Student: Which surface of the target does this minibinder cover? The target is an MD-2-related lipid-recognition domain-containing protein from Drosophilinae.

Target sequence: MWLQLGLWMLLLEAAHARLLKFTNVKCLELPTNAGFCRYDYCRLKVVRRNQVELSLKVTLLELPITNLTTRLQCFQRSDGYRPFLYNILFDFCKLMGARKYQLSFERFVFDTIRQHSNFNHTCPWTENYMMVDKFALDINKINMPVPPGVYRLDFTFYAYGIARSLTQVYFEKID

Starting binder: MSEEAMQMAMLFLLLVDHALHNSDDERFEDIVEDVKEKAKGQPPEVAEMALRKIEEAKRERARR

Tutor: Its first helix lies across a largely hydrophobic patch that includes target Leu85, Tyr86, Phe105, Phe108, Met144 and Pro145. Its second helix meets the target loop from Lys100 to Leu103. All the structures and outcomes we discuss are computed predictions, untested by experiment.

Student: Take that binder as the working design, against which each mutant is compared until one replaces it. Does E4D/M8R hold the target more tightly?

Tutor: Seemingly not; its predicted grip stays similar, so the working design stands. Binder position 4 only grazes target Leu85, as either Glu or Asp. Binder Met8 rests against target Leu85 and Tyr86, whereas Arg8 gives up Tyr86 and adds a hydrogen bond to the Leu85 backbone, perhaps an even trade.

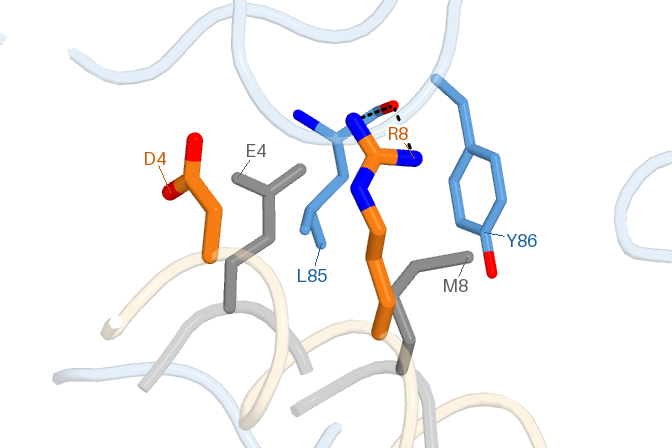
M8R and E4D beside target Leu85 and Tyr86, with old side chains gray, new ones orange and target residues blue. Each close-up shows one of several predicted models, with close polar atoms joined by dashes; the description keeps to bonds found in a majority of the models.

Student: Predict the direction in which E3I/L14Q shifts affinity.

Tutor: Downward; affinity is expected to drop. Binder Leu14 nestles against target Phe108, Met144 and Pro145. Gln14 keeps Pro145 and hydrogen-bonds to the target's Asn143 backbone, which may be poor compensation for the lost hydrophobic packing. Binder Ile3 finds no lasting partner, and binder His18 loses its hydrogen bond to target Asp111.

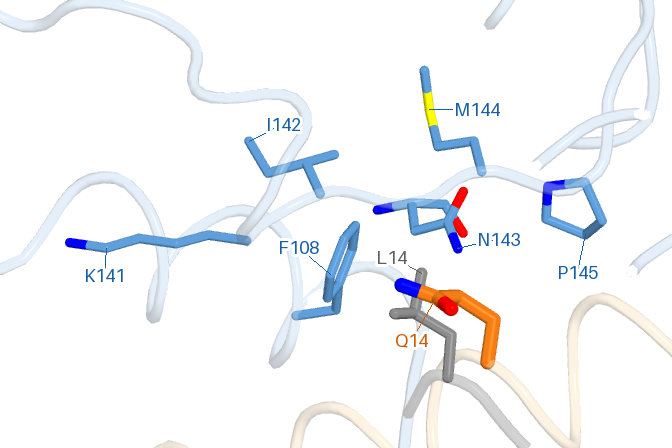
L14Q with target Phe108, Asn143, Met144 and Pro145.

Student: Does E4D/L15E gain or lose affinity compared with the working design?

Tutor: It loses a great deal of predicted affinity. Binder Leu15 sits among target Leu103, Ser104, Phe105 and Phe108. Glu15 stays against the three hydrophobic residues, where stripping water from a charge is probably costly. Binder Asp4, now against target Leu85, was tolerated earlier and is the less likely culprit.

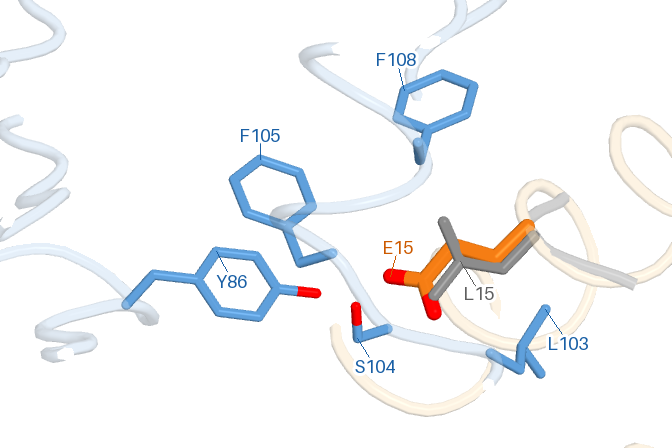
L15E among target Leu103, Ser104, Phe105 and Phe108.

Student: How would you describe the impact of M10A/L11F on binding?

Tutor: Positive, the predictions suggest, and this becomes the working design. Binder Phe11 keeps leucine's contacts with target Leu85, Tyr86, Met144 and Pro145, and also reaches Phe105 and Val146. Binder Ala10 still touches target Pro145, as methionine did. The larger ring plausibly fills the hydrophobic patch better, though neither change appears alone.

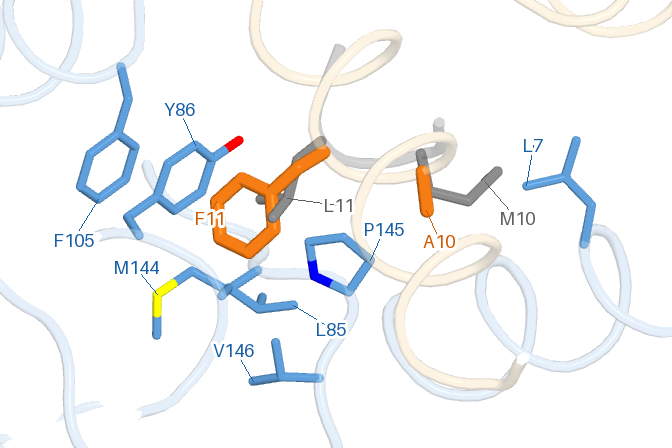
L11F and M10A with target Leu85, Tyr86, Phe105, Met144, Pro145 and Val146.

Student: Is H18I/D30I likely to hurt the interaction?

Tutor: Yes, it is predicted to hurt badly. Binder His18 lies against target Phe108 and hydrogen-bonds to Asp111, while binder Asp30 skims target Lys100 and Tyr101. Two isoleucines remove polar groups near charged target residues, which may matter, but the mutant has no reliable modelled placement to confirm it.

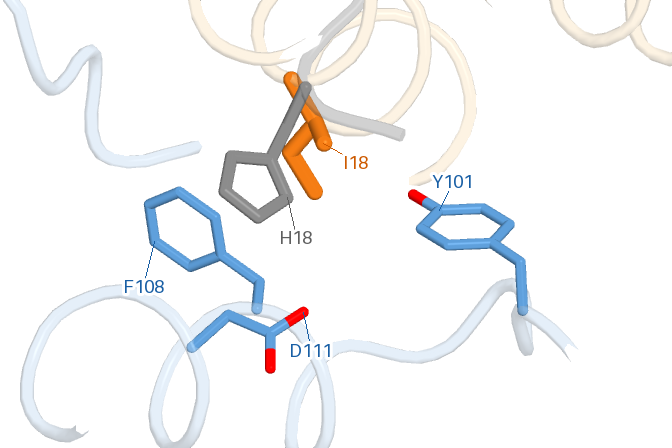
H18I near target Tyr101, Phe108 and Asp111.

Student: Would E4M/V16W count as affinity-maturing?

Tutor: No, it sharply erodes predicted affinity. Binder Glu4 and Val16 only brush target Leu85 and Leu103, respectively. Tryptophan may be too bulky at that spot on the first helix, but the mutant's position on the target is uncertain, and such slight contacts don't explain the loss.

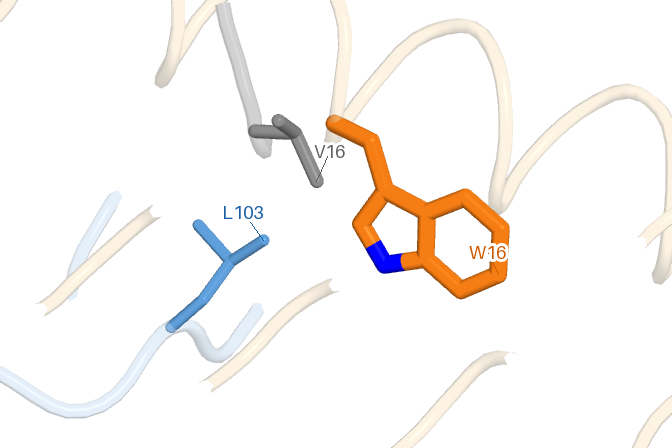
V16W beside target Leu103.

Student: Does the L15F mutant hold on more tightly?

Tutor: Seemingly yes, by prediction, and it becomes the working design. Binder Phe15 retains target Ser104, Phe105 and Phe108 and exchanges Leu103 for Tyr86. A ring probably suits these aromatic neighbours better than leucine, and far better than glutamate. The gain comes even though binder Phe11 loses target Phe105 and binder His18 loses its bond to target Asp111.

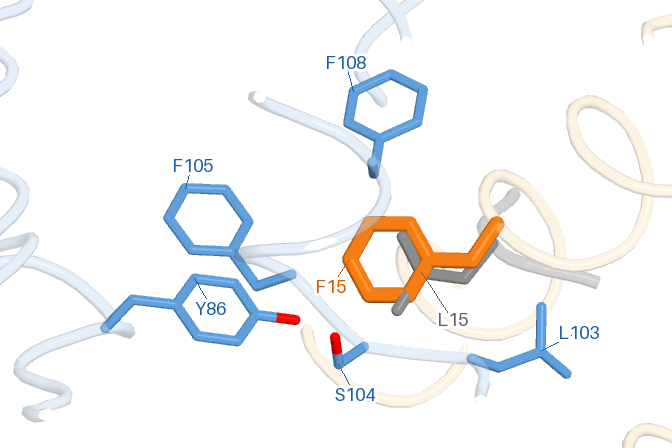
L15F among target Tyr86, Leu103, Ser104, Phe105 and Phe108.

Student: Which way does E4Y/D34S move affinity?

Tutor: Neither way; computed affinity is about level, and the changes are not kept. Binder Tyr4 leans on target Leu85, as Glu4 now does. On the second helix, Ser34 loses target Gln102 but preserves aspartate's hydrogen bond to the Leu103 backbone and adds one to that of Tyr101. A small polar group may suffice there, without the charge.

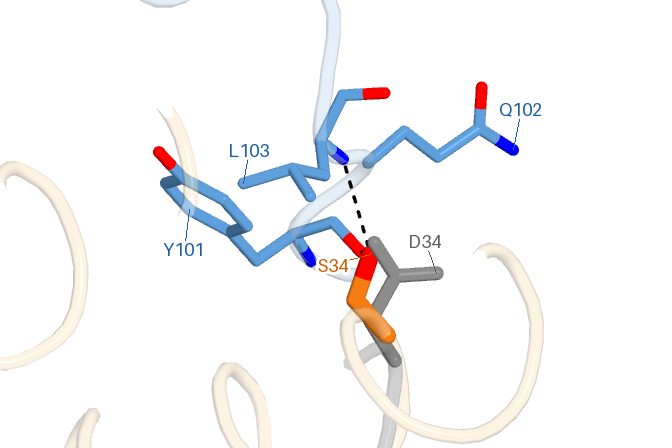
D34S alongside target Tyr101, Gln102 and Leu103.

Student: Explain whether A19V gains or loses affinity.

Tutor: It loses heavily in the predictions. Binder Ala19 sits against target Tyr101, and with valine no dependable arrangement of the complex emerges. Valine's branched side chain may crowd the target loop, and it also favors helices less than alanine does. Either reason is an inference.

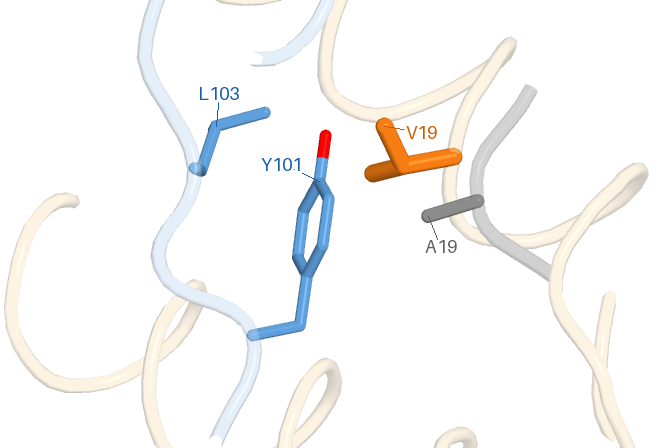
A19V next to target Tyr101 and Leu103.

Student: What impact does M8Y/V35W have on binding?

Tutor: A strongly negative one is expected. Binder Met8 contacts target Leu85 and Tyr86, and binder Val35 contacts target Leu103. Large, rigid rings might overfill spaces that are already occupied, but without a trustworthy structure or separate mutants, neither change can take the blame.

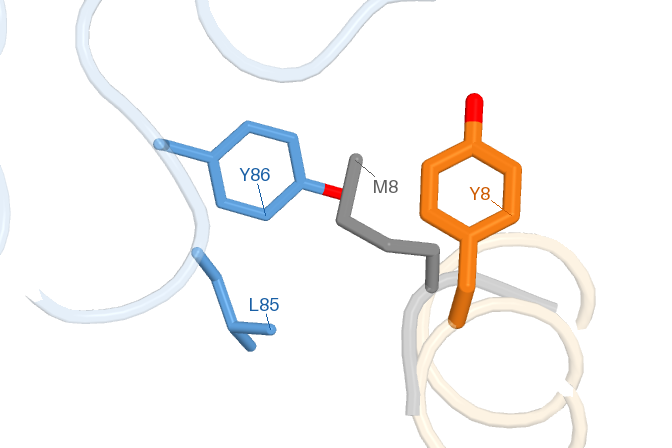
M8Y overlaid on the working design's pose, with target Leu85 and Tyr86.

Student: Should we expect A9L/K38M to harm the interaction?

Tutor: Yes, the predicted harm is severe. Binder Ala9 is just within reach of target Leu7, as binder Lys38 is of target Gln102 and Leu103. Both replacements add hydrophobic character, yet the mutant has no clear docking position. Those faint contacts leave the cause unexplained.

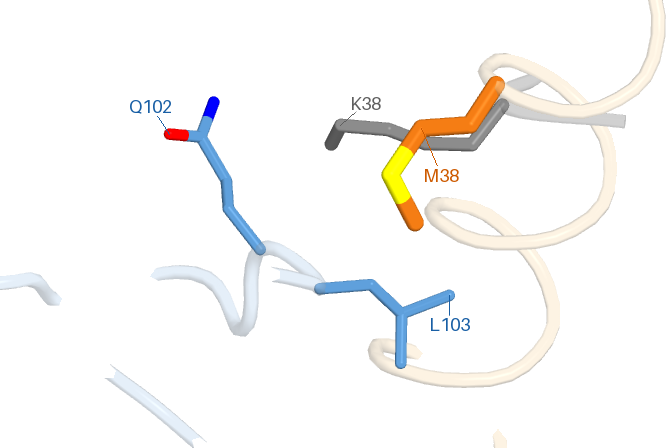
K38M superimposed on the working design's pose, near target Gln102 and Leu103.

Student: Does F15L/R27I mature affinity?

Tutor: No, modelled affinity falls steeply. The binder gives up the ring that meets target Tyr86, Phe105 and Phe108, along with the arginine resting on target Tyr101, and the new contacts cannot be assigned. Earlier designs dock convincingly with Leu15, which suggests that R27I contributes to the damage.

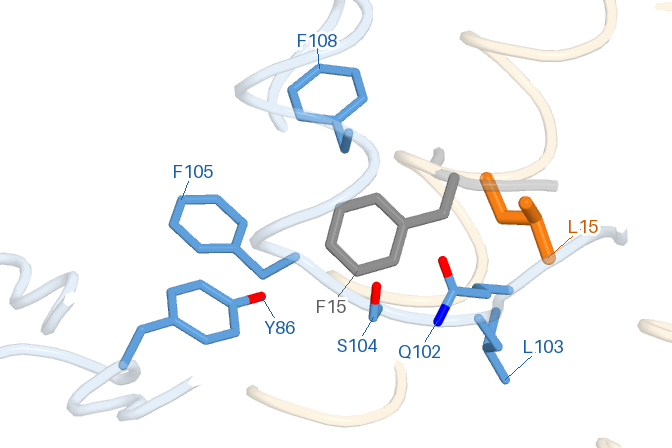
F15L with target Tyr86, Leu103, Phe105 and Phe108.

Student: Does D30A tighten the binder's hold?

Tutor: Seemingly not; its predicted grip loosens. Binder Asp30 hovers at the edge of target Arg99, Lys100 and Tyr101. Ala30 makes no persistent contact, and binder Asp34 also slips off target Tyr101. The acid may be attracted to that positively charged loop even with little direct packing.

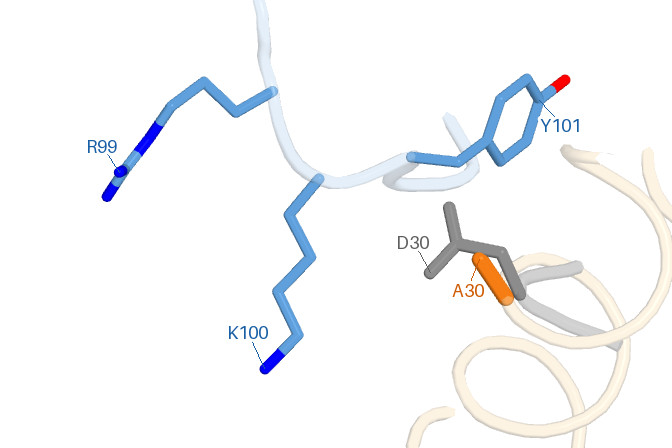
D30A near target Arg99, Lys100 and Tyr101.

Student: In which direction does H18T/K38L shift affinity?

Tutor: Far downward, according to the predictions. Threonine removes the binder ring lying on target Phe108, and leucine replaces a lysine on the fringe of target Gln102 and Leu103. The mutant cannot be placed with confidence. Both positions also figure in earlier unfavorable pairs, so either could be responsible.

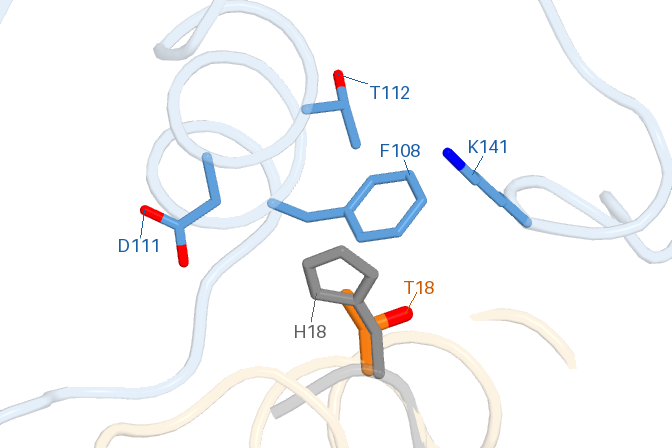
H18T laid onto the working design's pose, with target Phe108, Asp111, Thr112 and Lys141.

Student: Is affinity gained or lost with A19T/R27E?

Tutor: Predicted affinity is lost. Binder Thr19 keeps alanine's contact with target Tyr101 and adds Leu103, but binder Glu27 only skirts the loop where arginine lay against Tyr101. Binder Phe11 also trades target Met144 for Phe105. Threonine is branched like valine and may share its drawback, although this mutant fares less badly, so shape alone is an incomplete explanation.

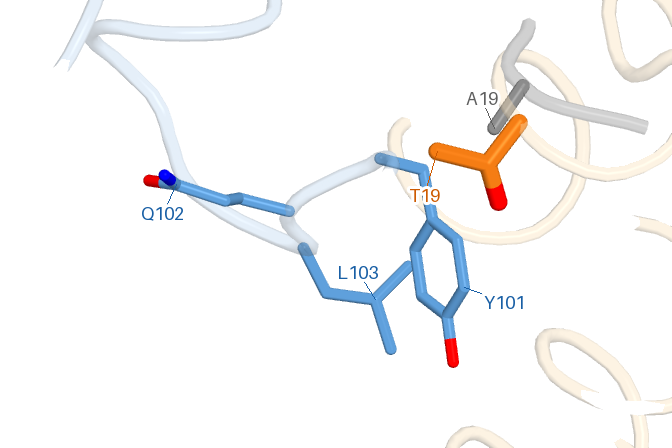
A19T beside target Tyr101, Gln102 and Leu103.

Student: How would you describe the effect of F15D/K38T?

Tutor: Very negative for predicted binding. Aspartate puts a short, charged side chain where binder Phe15 meets target Tyr86, Phe105 and Phe108, and no credible complex results. That echoes L15E and suggests this site rejects acids, though losing binder Lys38 near target Leu103 may contribute.

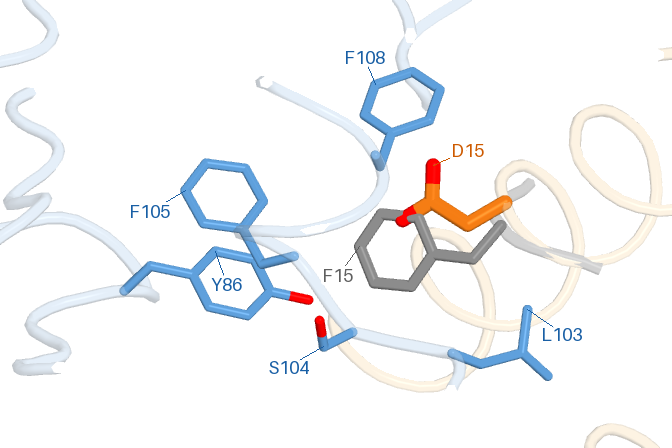
F15D placed on the working design's pose, among target Tyr86, Phe105 and Phe108.

Student: Is F12V/D30A likely to damage the interaction?

Tutor: Yes, greatly, as modelled. Binder Phe12 makes only glancing contact with target Leu103, and binder Asp30 borders target Arg99 and Lys100. The mutant's own contacts are unresolved. Since D30A alone does less damage, F12V probably adds to it, perhaps by unsettling the binder's fold.

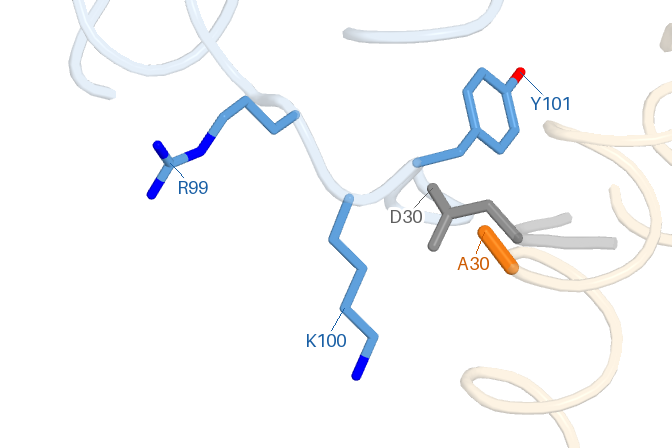
D30A with target Arg99, Lys100 and Tyr101.

Student: Would Q7L/H18F be considered affinity-maturing?

Tutor: Yes, it raises predicted affinity and becomes the working design. Binder Leu7 meets target Leu10, Phe84 and Leu85, as glutamine did, but matches their hydrophobic character. Binder His18 by now rests only on target Phe108, while Phe18 extends to Asp111, Thr112 and Lys141 as well. Either change, or both, could supply the gain.

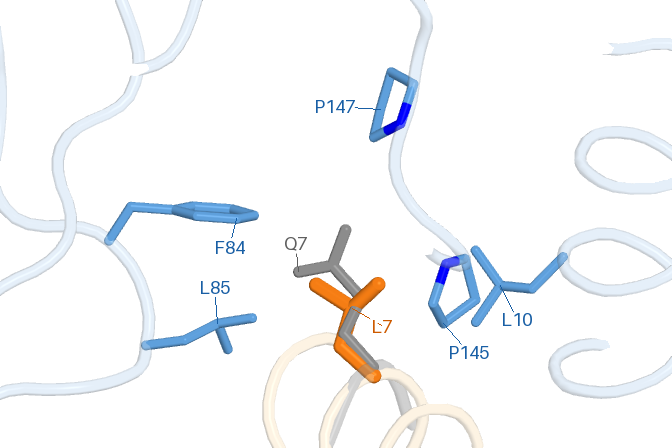
Q7L with target Leu10, Phe84 and Leu85.

Student: Does the S23Y mutant grip the target more tightly?

Tutor: Seemingly not; its computed hold weakens. Ser23, in a binder loop, scarcely reaches target Tyr101. Tyr23 presses against it and hydrogen-bonds to target Asp111, but the whole binder shifts. Its Phe11 gains contacts, while its Leu7 leaves target Leu10 and Phe84 and its Met1 leaves target Leu3. Those losses may outweigh the gains.

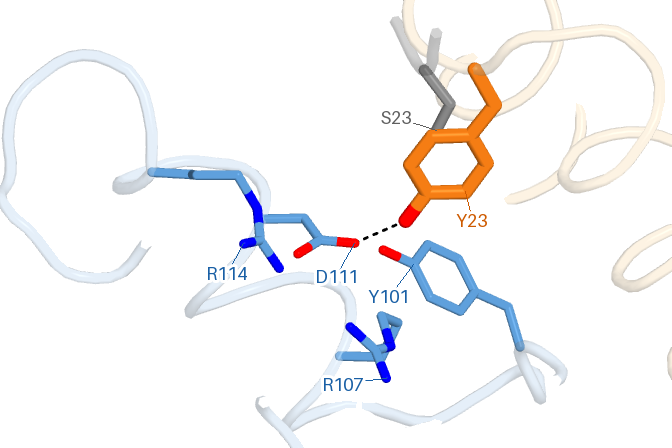
S23Y near target Tyr101, Arg107, Asp111 and Arg114.

Student: Which design comes out best overall?

Tutor: The one carrying Q7L/M10A/L11F/L15F/H18F. It is predicted to bind far better than the starting design, and its interface is modelled with confidence.

Final binder: MSEEAMLMAAFFLLFVDFALHNSDDERFEDIVEDVKEKAKGQPPEVAEMALRKIEEAKRERARR

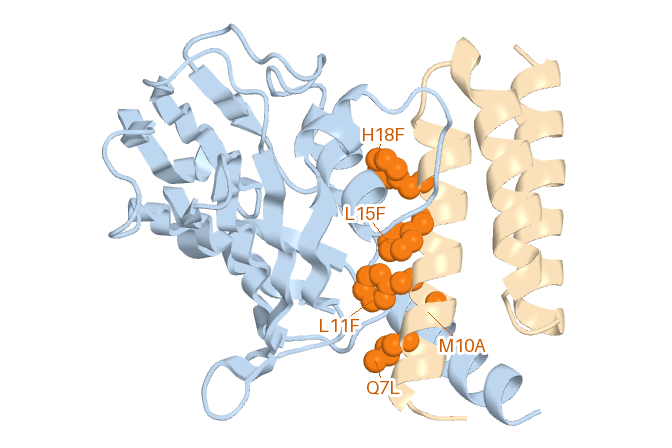
The whole final complex, with the target pale blue, the binder pale orange and side chains that differ from the start as orange spheres.

Student: What does this target want from a binder?

Tutor: The predictions favor a hydrophobic, aromatic face on the first helix. Binder Phe11 spans target Leu85, Tyr86 and Met144 through Val146, binder Phe15 joins target Tyr86, Phe105 and Phe108, and binder Phe18 covers target Phe108 and its neighbours. The binder's Leu7, Met8, Ala10 and Leu14 complete that face. Of the retained changes, only L15F shows its benefit in isolation.

Along the target loop from Arg99 to Leu103, they favor a small alanine at binder position 19, aspartate at 30, and a side chain at 34 that can hydrogen-bond to backbone, such as aspartate or serine. Keeping binder Phe12, Arg27 and Lys38 also looks prudent, though that evidence comes from paired changes.

They argue against acids at binder position 15 and branching at 19 and, less certainly, against a polar residue at 14 or bulky rings at 8, 16 and 35. They also disfavor tyrosine at 23, where new local contacts come at the price of hydrophobic packing elsewhere.